# Reading a minibinder interface on GreA

How does a small helical protein grip a surface where greasy side chains lie among acids, serines and exposed backbone? It has to cover the nonpolar patches without stranding polar groups away from water. That is the problem posed by this site on the transcription elongation factor GreA, here faced by a 64-residue minibinder.

Target sequence: MAETVWLTEAGKTRLEDELQDLRTRRRPELHTRIQEATESGDISDNSEYEELKDEWASLEARIFELEQTLDRSAIIQREDGDDVVGLGSRVTLRSDDGEEETWVLVSPQEANSLDGTISTQSPVGQALVGCRAGDSATVRTPGGAMVYTVVAVA

Starting binder: MLTPKEREFIIKTLVGYYSEGLKIIRDELAERLEKLSDAELIEAAEEFEEEHPAEYEKYAREAQ

Folding the sequences together gives this model.
């Protein structure tokens, strides 16, 4: 069977909304812009037309990607009391100066949002998976190793 | 040798990728990267391009 994409409820809704916006607004708008560029076709419009074609290809690829992701998607179901960081975990990190942030670990497909999610496959996510409250997570960066405390896992 | 804009671009790109937007990582990483020499930043950017060409290409397009 195809691989299942595990999403949060909020993440699935965001992807569905994006797909709807692409299909019902962005694609028709871009189609119109391409048609207008083709109808006005003179030498000055050729570079604009090529840019529009590139945008069209990117938009169609994103639509296809979202359709495939949503076809294979299922909602993450976590049992209560799980204290090991994994897919769907809400994790609170603390820096050495005492600042804390809370984020949710999600699949790479959902982590394209800026809404408080981290991909399990990113440098940060990889450092967190398998941790428990009280553990240290080390993130390797071009600025060196950066160590954070896992304060809470929900 | 890097212009200030080129340094800023490299630093923002690396910080964006490695921090994933987490403030407690983003601010500290930016501070560390701003202390690097031009040569060190160029080496880091070249390593990033080699390991993550798709991500590098995305950010490089914005710089043009």
């Amino acid at each position: 069977m195809a691989e299942t994409v595990w999403l949060t409820e909020a993440g699935k809704t965001r992807l569905e909304d994006e797909l709807q916006d692409l299909r019902t607004r962005r694609r028709p708008e871009l189609h119109t812009r391409i048609q207008e560029a083709t109808e006005s076709g003179d030498i000055s419009d050729n570079s604009e037309y090529e840019e529009l074609k590139d945008e069209w290809a990117s938009l169609e690829a994103r639509i296809f990607e979202l359709e495939q992701t949503l076809d294979r998607s299922a909602i993450i179901q976590r049992e209560d009391g799980d204290d090991v960081v994994g897919l769907g975990s809400r994790v609170t990190l603390r820096s050495d100066d005492g600042e804390e942030e809370t984020w949710v670990l999600v699949s790479p497909q959902e982590a394209n949002s800026l809404d408080g999610t981290i991909s399990t496959q990113s440098p940060v996510g990889q450092a967190l998976v398998g941790c428990r409250a009280g553990d240290s997570a080390t993130v390797r960066t071009p600025g060196g190793a950066m160590v954070y405390t896992v304060v809470a896992v929900a | 040798m890097l212009t200030p804009k080129e340094r800023e671009f490299i630093i923002k790109t690396l910080v964006g990728y490695y921090s994933e937007g987490l403030k407690i990582i983003r601010d500290e990483l930016a501070e560390r990267l701003e202390k690097l020499s031009d040569a060190e930043l160029i080496e880091a950017a070249e390593e990033f391009e080699e390991e993550h060409p798709a991500e590098y290409e995305k950010y490089a397009r914005e710089a043009q």

All structures and binding effects here are computed, not measured. Each variant is compared with the baseline, the best design so far. Every mutation is in the binder, and residues numbered 93 or higher belong to the target.

## 1. L14R/E20F/R32A

Binder L14 rests on target P142. E20 lies against I118 and hydrogen-bonds to S122 and the S119 backbone, while R32 bonds to the backbone of G143 and A145. What verdict would you give L14R/E20F/R32A?

Unfavourable; predicted binding goes down. F20 spreads over A111, S113, I118, S119 and S122, but the hydrogen bonds from positions 20 and 32 vanish, as does I24's backbone bond to E101. R14 only grazes P142. These losses may outweigh the new packing, though no single mutation can be blamed.

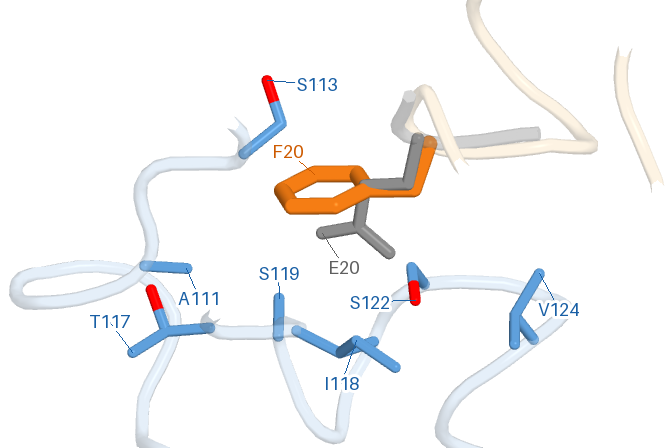
E20F near target A111, S113, I118, S119 and S122, with the old side chain gray, the new one orange and target residues blue. Only one of the repeated predictions is pictured each time, with dashes for its possible hydrogen bonds; the text follows the consensus of the predictions, so the two can differ.

## 2. L29K

L29, in the binder's second helix, packs against target T141 and M146. What does L29K do to predicted binding?

It weakens it greatly, and no reliable bound structure emerges. Lysine probably brings a charge into a spot that favors nonpolar packing.

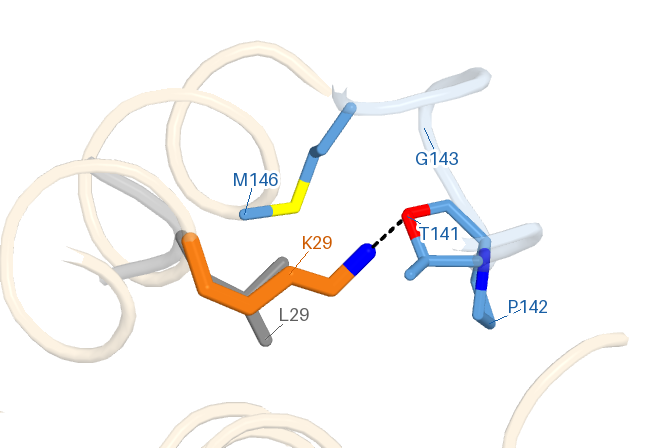
L29K beside target T141, P142 and M146.

## 3. L22M/I24S/L29F

Loop residue L22 touches target W103, I24 nestles among L93, E99, E101 and Y148, and L29 meets T141 and M146. Suppose your budget covers only variants predicted to bind better. Does L22M/I24S/L29F qualify?

It doesn't; predicted binding falls steeply, and the binder's placement becomes uncertain. Serine offers little of isoleucine's packing surface and phenylalanine may crowd position 29, but their effects cannot be separated.

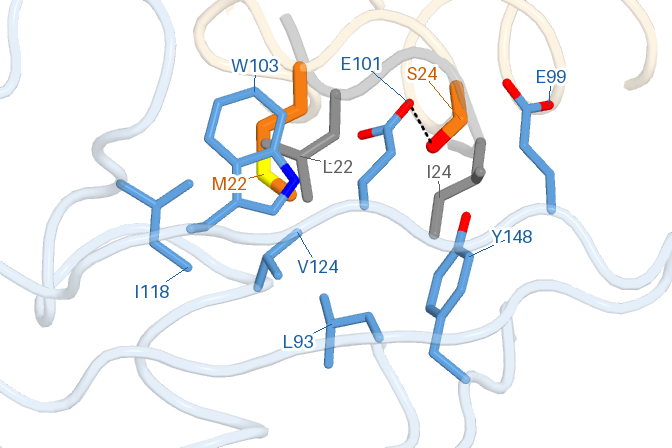
I24S and L22M near target L93, E101, W103 and Y148.

## 4. K23L/E28M/L33V

In the second helix, K23 makes a backbone hydrogen bond to target E101, E28 leans on M146, and L33 on P142. Does K23L/E28M/L33V weaken or strengthen predicted binding?

It weakens it severely, leaving no trustworthy model of the complex. Valine's shorter reach and poorer fit in helices might contribute, as might the loss of two surface charges.

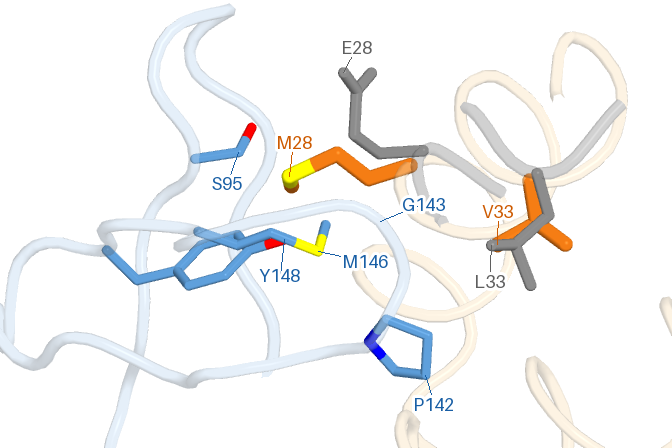
E28M and L33V, overlaid on the baseline pose, near target P142, M146 and Y148.

## 5. E28A

E28 lies against target M146. Claim: the E28A variant is predicted to bind better than the baseline. Agree or disagree?

Disagree; the two are predicted to be about equal. Alanine scarcely reaches M146, while binder R32 now packs against it. The glutamate appears dispensable.

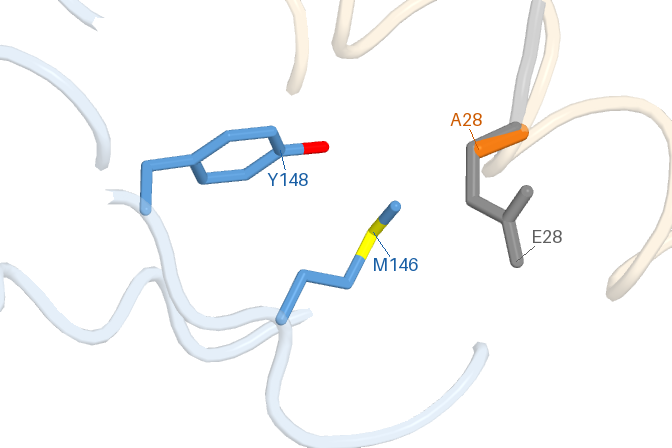
E28A beside target M146 and Y148.

## 6. L14Y

L14, in the first helix, sits against target P142. How would you judge L14Y?

Unfavourable; modelled binding drops. Tyrosine still packs on P142, and E20 adds packing against S122, so the contacts do not explain the decline. Aromatic rings often pair well with proline, but that is no guarantee.

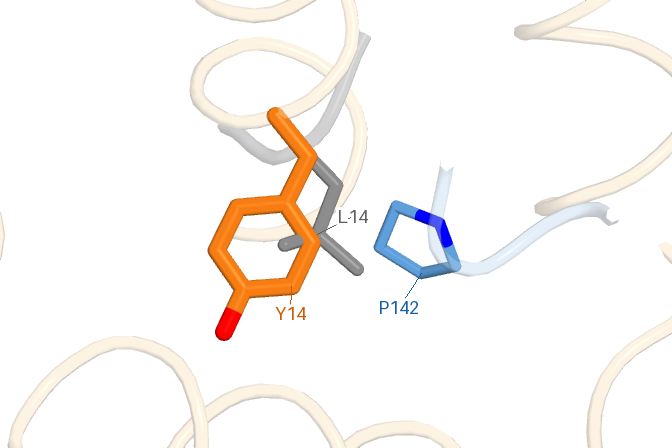
L14Y next to target P142.

## 7. L36M

L36, in a binder loop, only brushes target P142. What is L36M expected to do to binding?

Nothing notable; predicted binding holds steady. Methionine makes the same glancing contact, which suggests that this peripheral position accepts either nonpolar side chain.

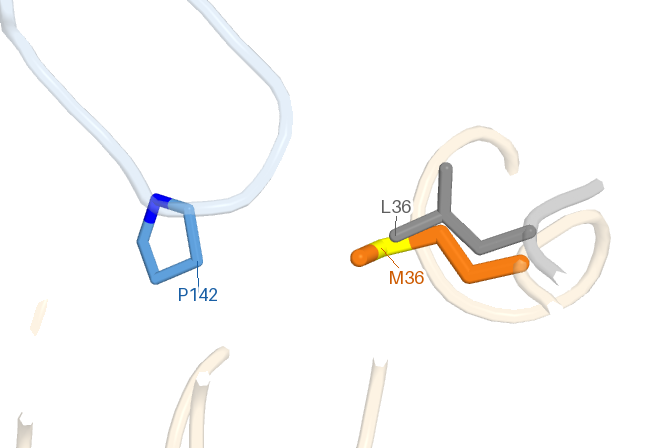
L36M near target P142.

## 8. L14Q/Y17Q/L29I

L14 and Y17 cover target P142 and P123, respectively, and L29 meets T141 and M146. Does L14Q/Y17Q/L29I earn a place on a budget reserved for predicted improvements?

It doesn't; computed binding goes down, with no dependable pose. Glutamines are probably poorer covers for the prolines, and isoleucine branches differently from leucine, but the cause remains open.

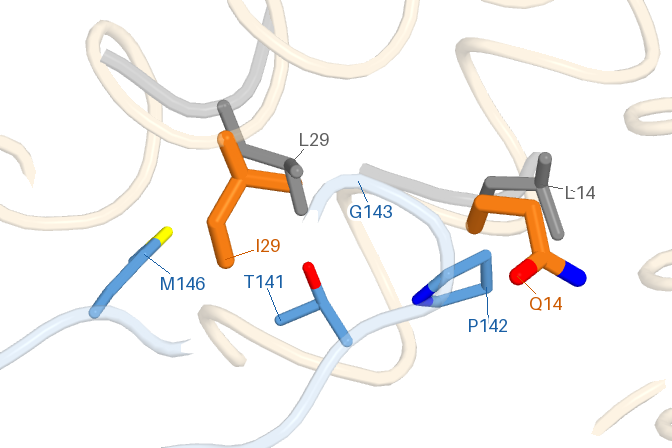
L29I and L14Q near target T141, P142 and M146.

## 9. S19Y/L29N/R32K

S19 grazes target V124, L29 packs against T141 and M146, and R32 bonds to the backbone of G143 and A145. Is S19Y/L29N/R32K predicted to weaken or strengthen binding?

To weaken it sharply, with no convincing bound arrangement. Asparagine makes a nonpolar contact polar, and lysine lacks arginine's broad fan of hydrogen-bond donors. Either could matter, as could the added bulk at 19.

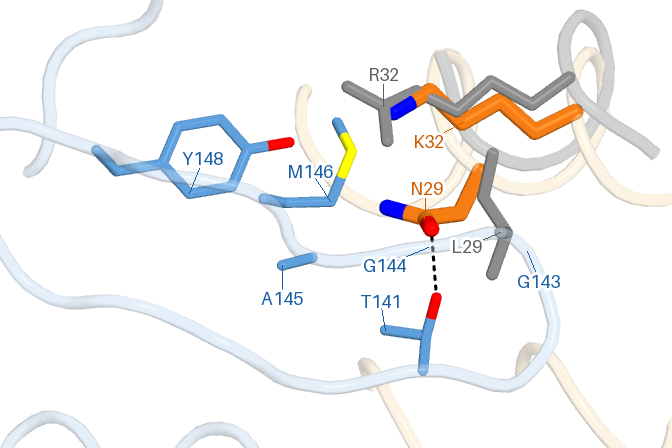
R32K and L29N near target T141, G143, A145 and M146.

## 10. L14E/E28A/L33A

L14 and L33 both touch target P142, and E28 touches M146. Claim: L14E/E28A/L33A improves on the baseline's predicted binding. Do you agree?

Disagree; it is predicted to bind far worse, and its position on the target is unresolved. Since E28A alone was neutral, suspicion falls on the other two mutations, which remove nonpolar cover from P142.

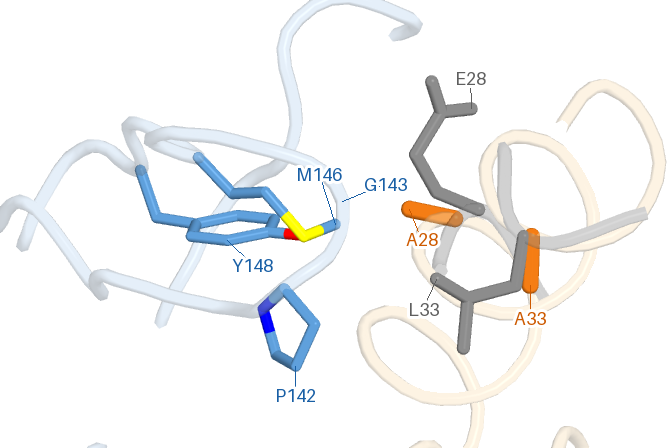
E28A and L33A, superimposed on the baseline pose, near target P142 and M146.

## 11. F48L

F48, in the third helix, makes no sustained contact with the target. What is your verdict on F48L?

Favourable; predicted binding rises greatly, and this variant becomes the baseline. Leucine has no sustained target contact either, and L14 even loses its packing on P142, so the contacts do not account for the gain. Perhaps the smaller side chain lets the binder's helices settle into a better arrangement.

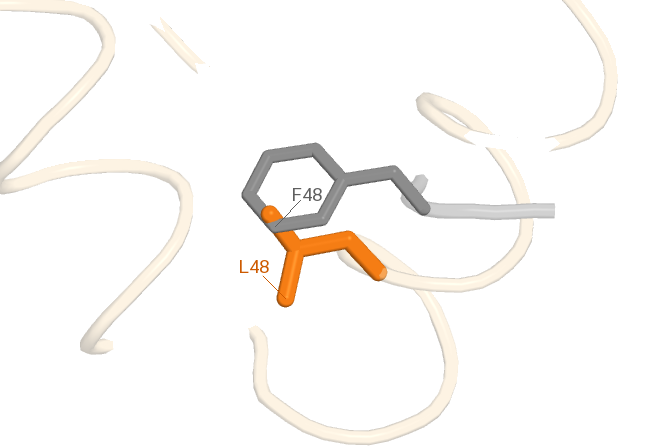
F48L, with no target residue close enough to be drawn.

## 12. Y17I/S19E/L22V

Y17 rests on target P123, S19 skims V124, and L22 touches W103. What does Y17I/S19E/L22V do to the new baseline's predicted binding?

It weakens it greatly, and the complex cannot be modelled with confidence. Two packing residues shrink while a charge arrives near nonpolar V124, any of which could be costly.

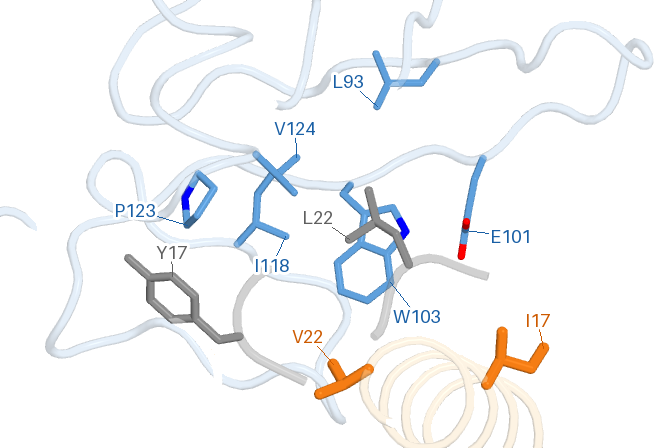
Y17I and L22V, laid over the baseline pose, near target W103, I118 and P123.

## 13. E20W/E28P/K35E

E20 packs against target I118 and S122 and hydrogen-bonds to S122 and the S119 backbone. E28 touches M146, while K35 has no lasting target contact. With funds only for predicted gains, would you order E20W/E28P/K35E?

It qualifies; predicted binding goes up, and all three mutations join F48L in the baseline. W20 spans W103, A111, S113, I118, S119 and S122 and hydrogen-bonds to the T117 backbone. L22 gains contacts with E101 and I118, and I24 with S95. P28 hardly meets M146, and E35 has no steady contact.

Tryptophan is a plausible contributor because it pairs a broad ring with an NH donor, which the phenylalanine of variant 1 lacks. Neither was tested alone, however.

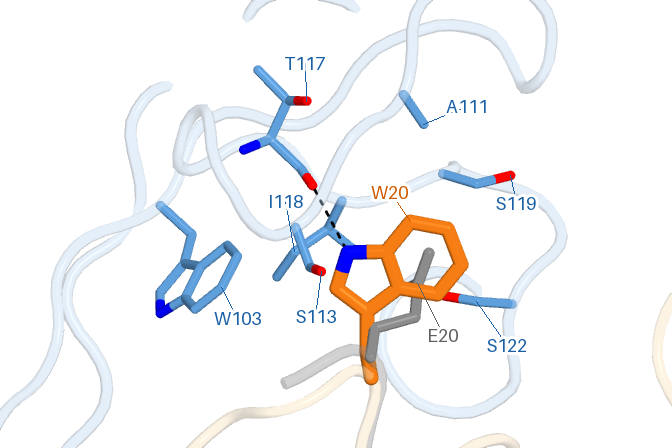
E20W among target W103, A111, S113, T117, I118, S119 and S122.

## 14. L29E/R32W/L33R

L29 contacts target T141 and M146, R32 bonds to the G143 and A145 backbone, and L33 covers P142. Should L29E/R32W/L33R weaken or strengthen binding in the model?

It weakens modelled binding drastically. E29 and R33 lose steady contact with the target. W32 lies against T141, P142 and G143 but makes neither of arginine's hydrogen bonds, and I24 loses its backbone bond to Y148. The added ring apparently cannot replace so much lost packing and bonding.

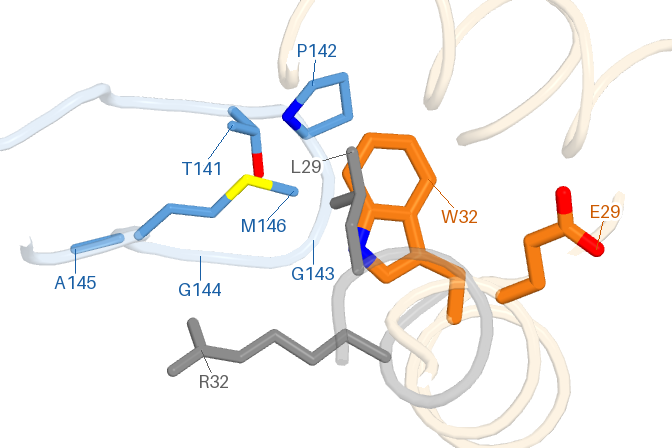
R32W and L29E beside target T141, P142, G143 and M146.

## 15. Y18F/R32L/A44V

Y18 fits against target P123, T141 and P142, R32 bonds to the G143 and A145 backbone, and A44 in the third helix touches P142. Claim: Y18F/R32L/A44V has better predicted binding than the baseline. Agree or disagree?

Disagree; it is predicted to bind much worse. All three positions keep their packing partners, but leucine cannot supply arginine's hydrogen bonds. W20 also loses W103, and L22 loses E101. The missing bonds are a reasonable suspect, though the other mutations may share the cost.

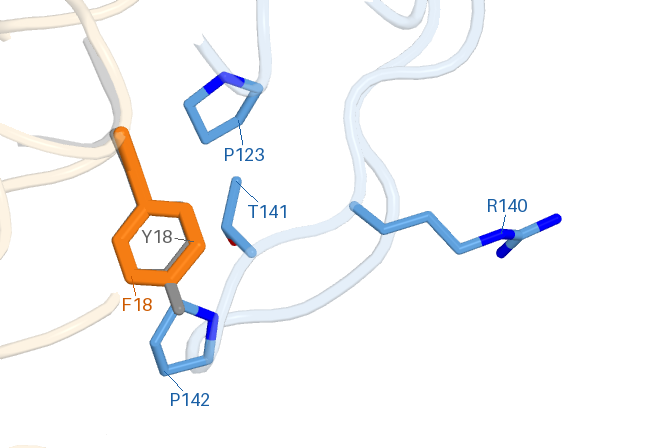
Y18F against target P123, T141 and P142.

## 16. Y18F/I24T/R32K

Y18 meets target P123, T141 and P142, I24 packs among L93, S95, E99, E101 and Y148, and R32 bonds to the G143 and A145 backbone. How would you rate Y18F/I24T/R32K?

Unfavourable; expected binding declines. F18 adds a contact with R140, and T24 hydrogen-bonds to E101 and Y148. However, T24 loses L93 and the backbone bond to E101, I25 loses V124, and K32 makes neither of arginine's bonds. The new contacts seem too little to repay these combined losses.

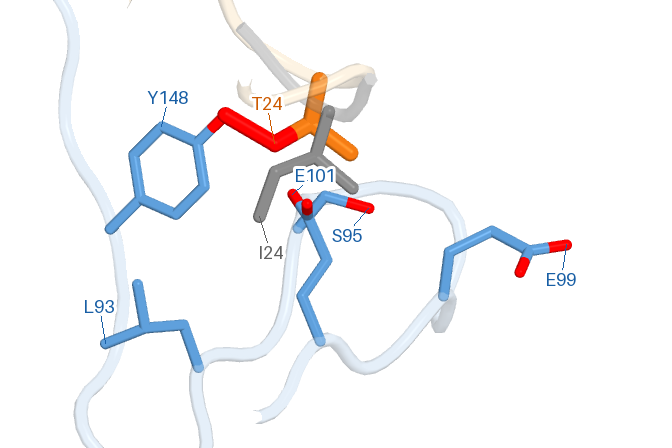
I24T among target L93, S95, E99, E101 and Y148.

## 17. Y18M

The Y18 ring lies against target P123, T141 and P142. What does Y18M do to computed binding?

It weakens it greatly. Methionine reaches the same residues, yet W20 loses W103 and S113, and I24 loses S95. Tyrosine's rigid shape may help seat the neighboring loop. Phenylalanine appeared only in combinations, so the roles of ring and hydroxyl remain unseparated.

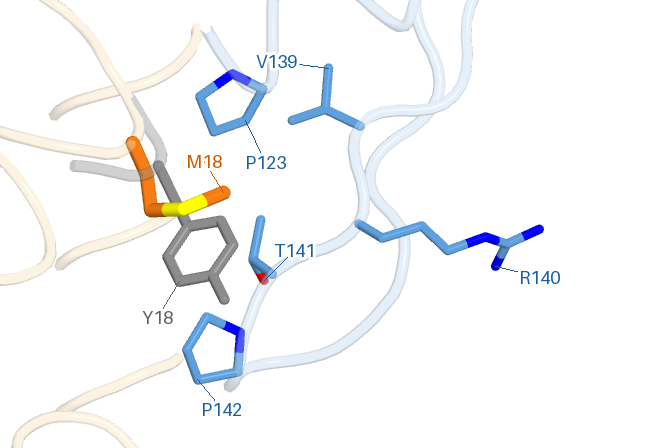
Y18M beside target P123, T141 and P142.

## 18. L22Y

L22 sits against target E101, W103 and I118. If only predicted improvements get funded, does L22Y make the cut?

It doesn't; predicted binding drops steeply. Y22 packs against W103, G116, T117 and I118 and hydrogen-bonds to the T117 backbone. Meanwhile W20 loses its own bond to T117, along with its contacts to W103 and S113. The two large rings probably compete for one patch.

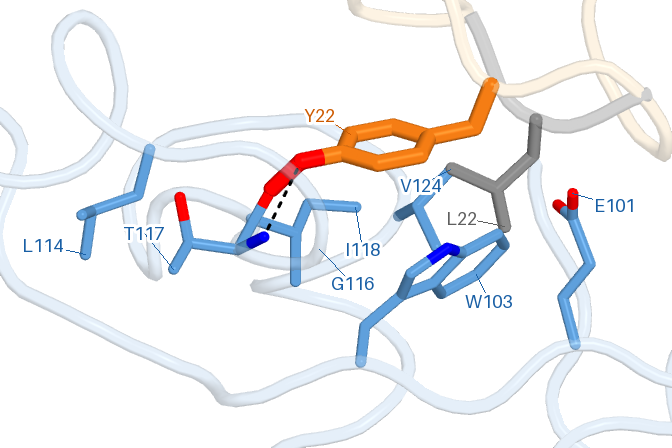
L22Y near target W103, G116, T117 and I118.

## What this target wants from a binder

The best design is variant 13, carrying E20W/E28P/K35E/F48L. It is predicted to bind far better than the starting binder, and its interface is modelled with confidence.

Final binder: MLTPKEREFIIKTLVGYYSWGLKIIRDPLAERLEELSDAELIEAAEELEEEHPAEYEKYAREAQ

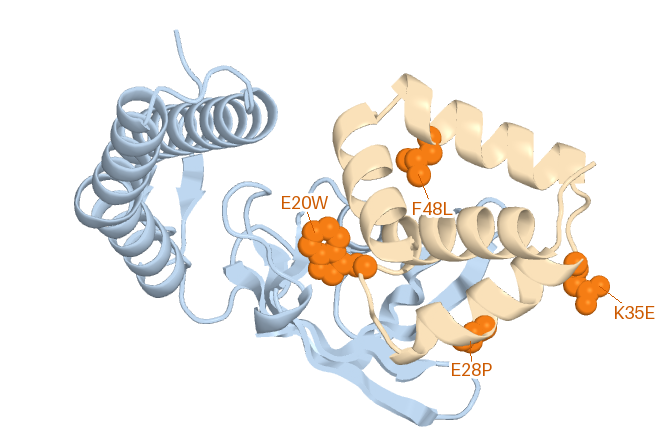
The final complex, with the target pale blue, the binder pale orange and side chains that differ from the start shown as orange spheres.

The predictions favor nonpolar cover over the target's prolines: binder Y17 on P123, Y18 between P123 and P142, and L33 and A44 on P142. Alongside, they favor leucine at 29 against T141 and M146, and the best design retains I25 against V124, M146 and Y148. Single mutations support keeping Y18, L22 and L29 most directly.

In the loop, the favored pairing is a large ring with a donor, W20, beside the smaller L22 at target W103 and I118. I24 supplies nonpolar bulk near L93 and Y148, while the backbone at 23 and 24 provides hydrogen bonds. R32 suits the exposed backbone of G143 and A145. Every variant replacing it fares worse, though always with other mutations present.

Positions 28 and 36 appear more forgiving, and leucine is preferred to phenylalanine at 48, away from the interface. The predictions argue against charge at 29, methionine at 18, tyrosine at 14 or 22, and new contacts that come at the expense of a neighbor's packing or hydrogen bonds.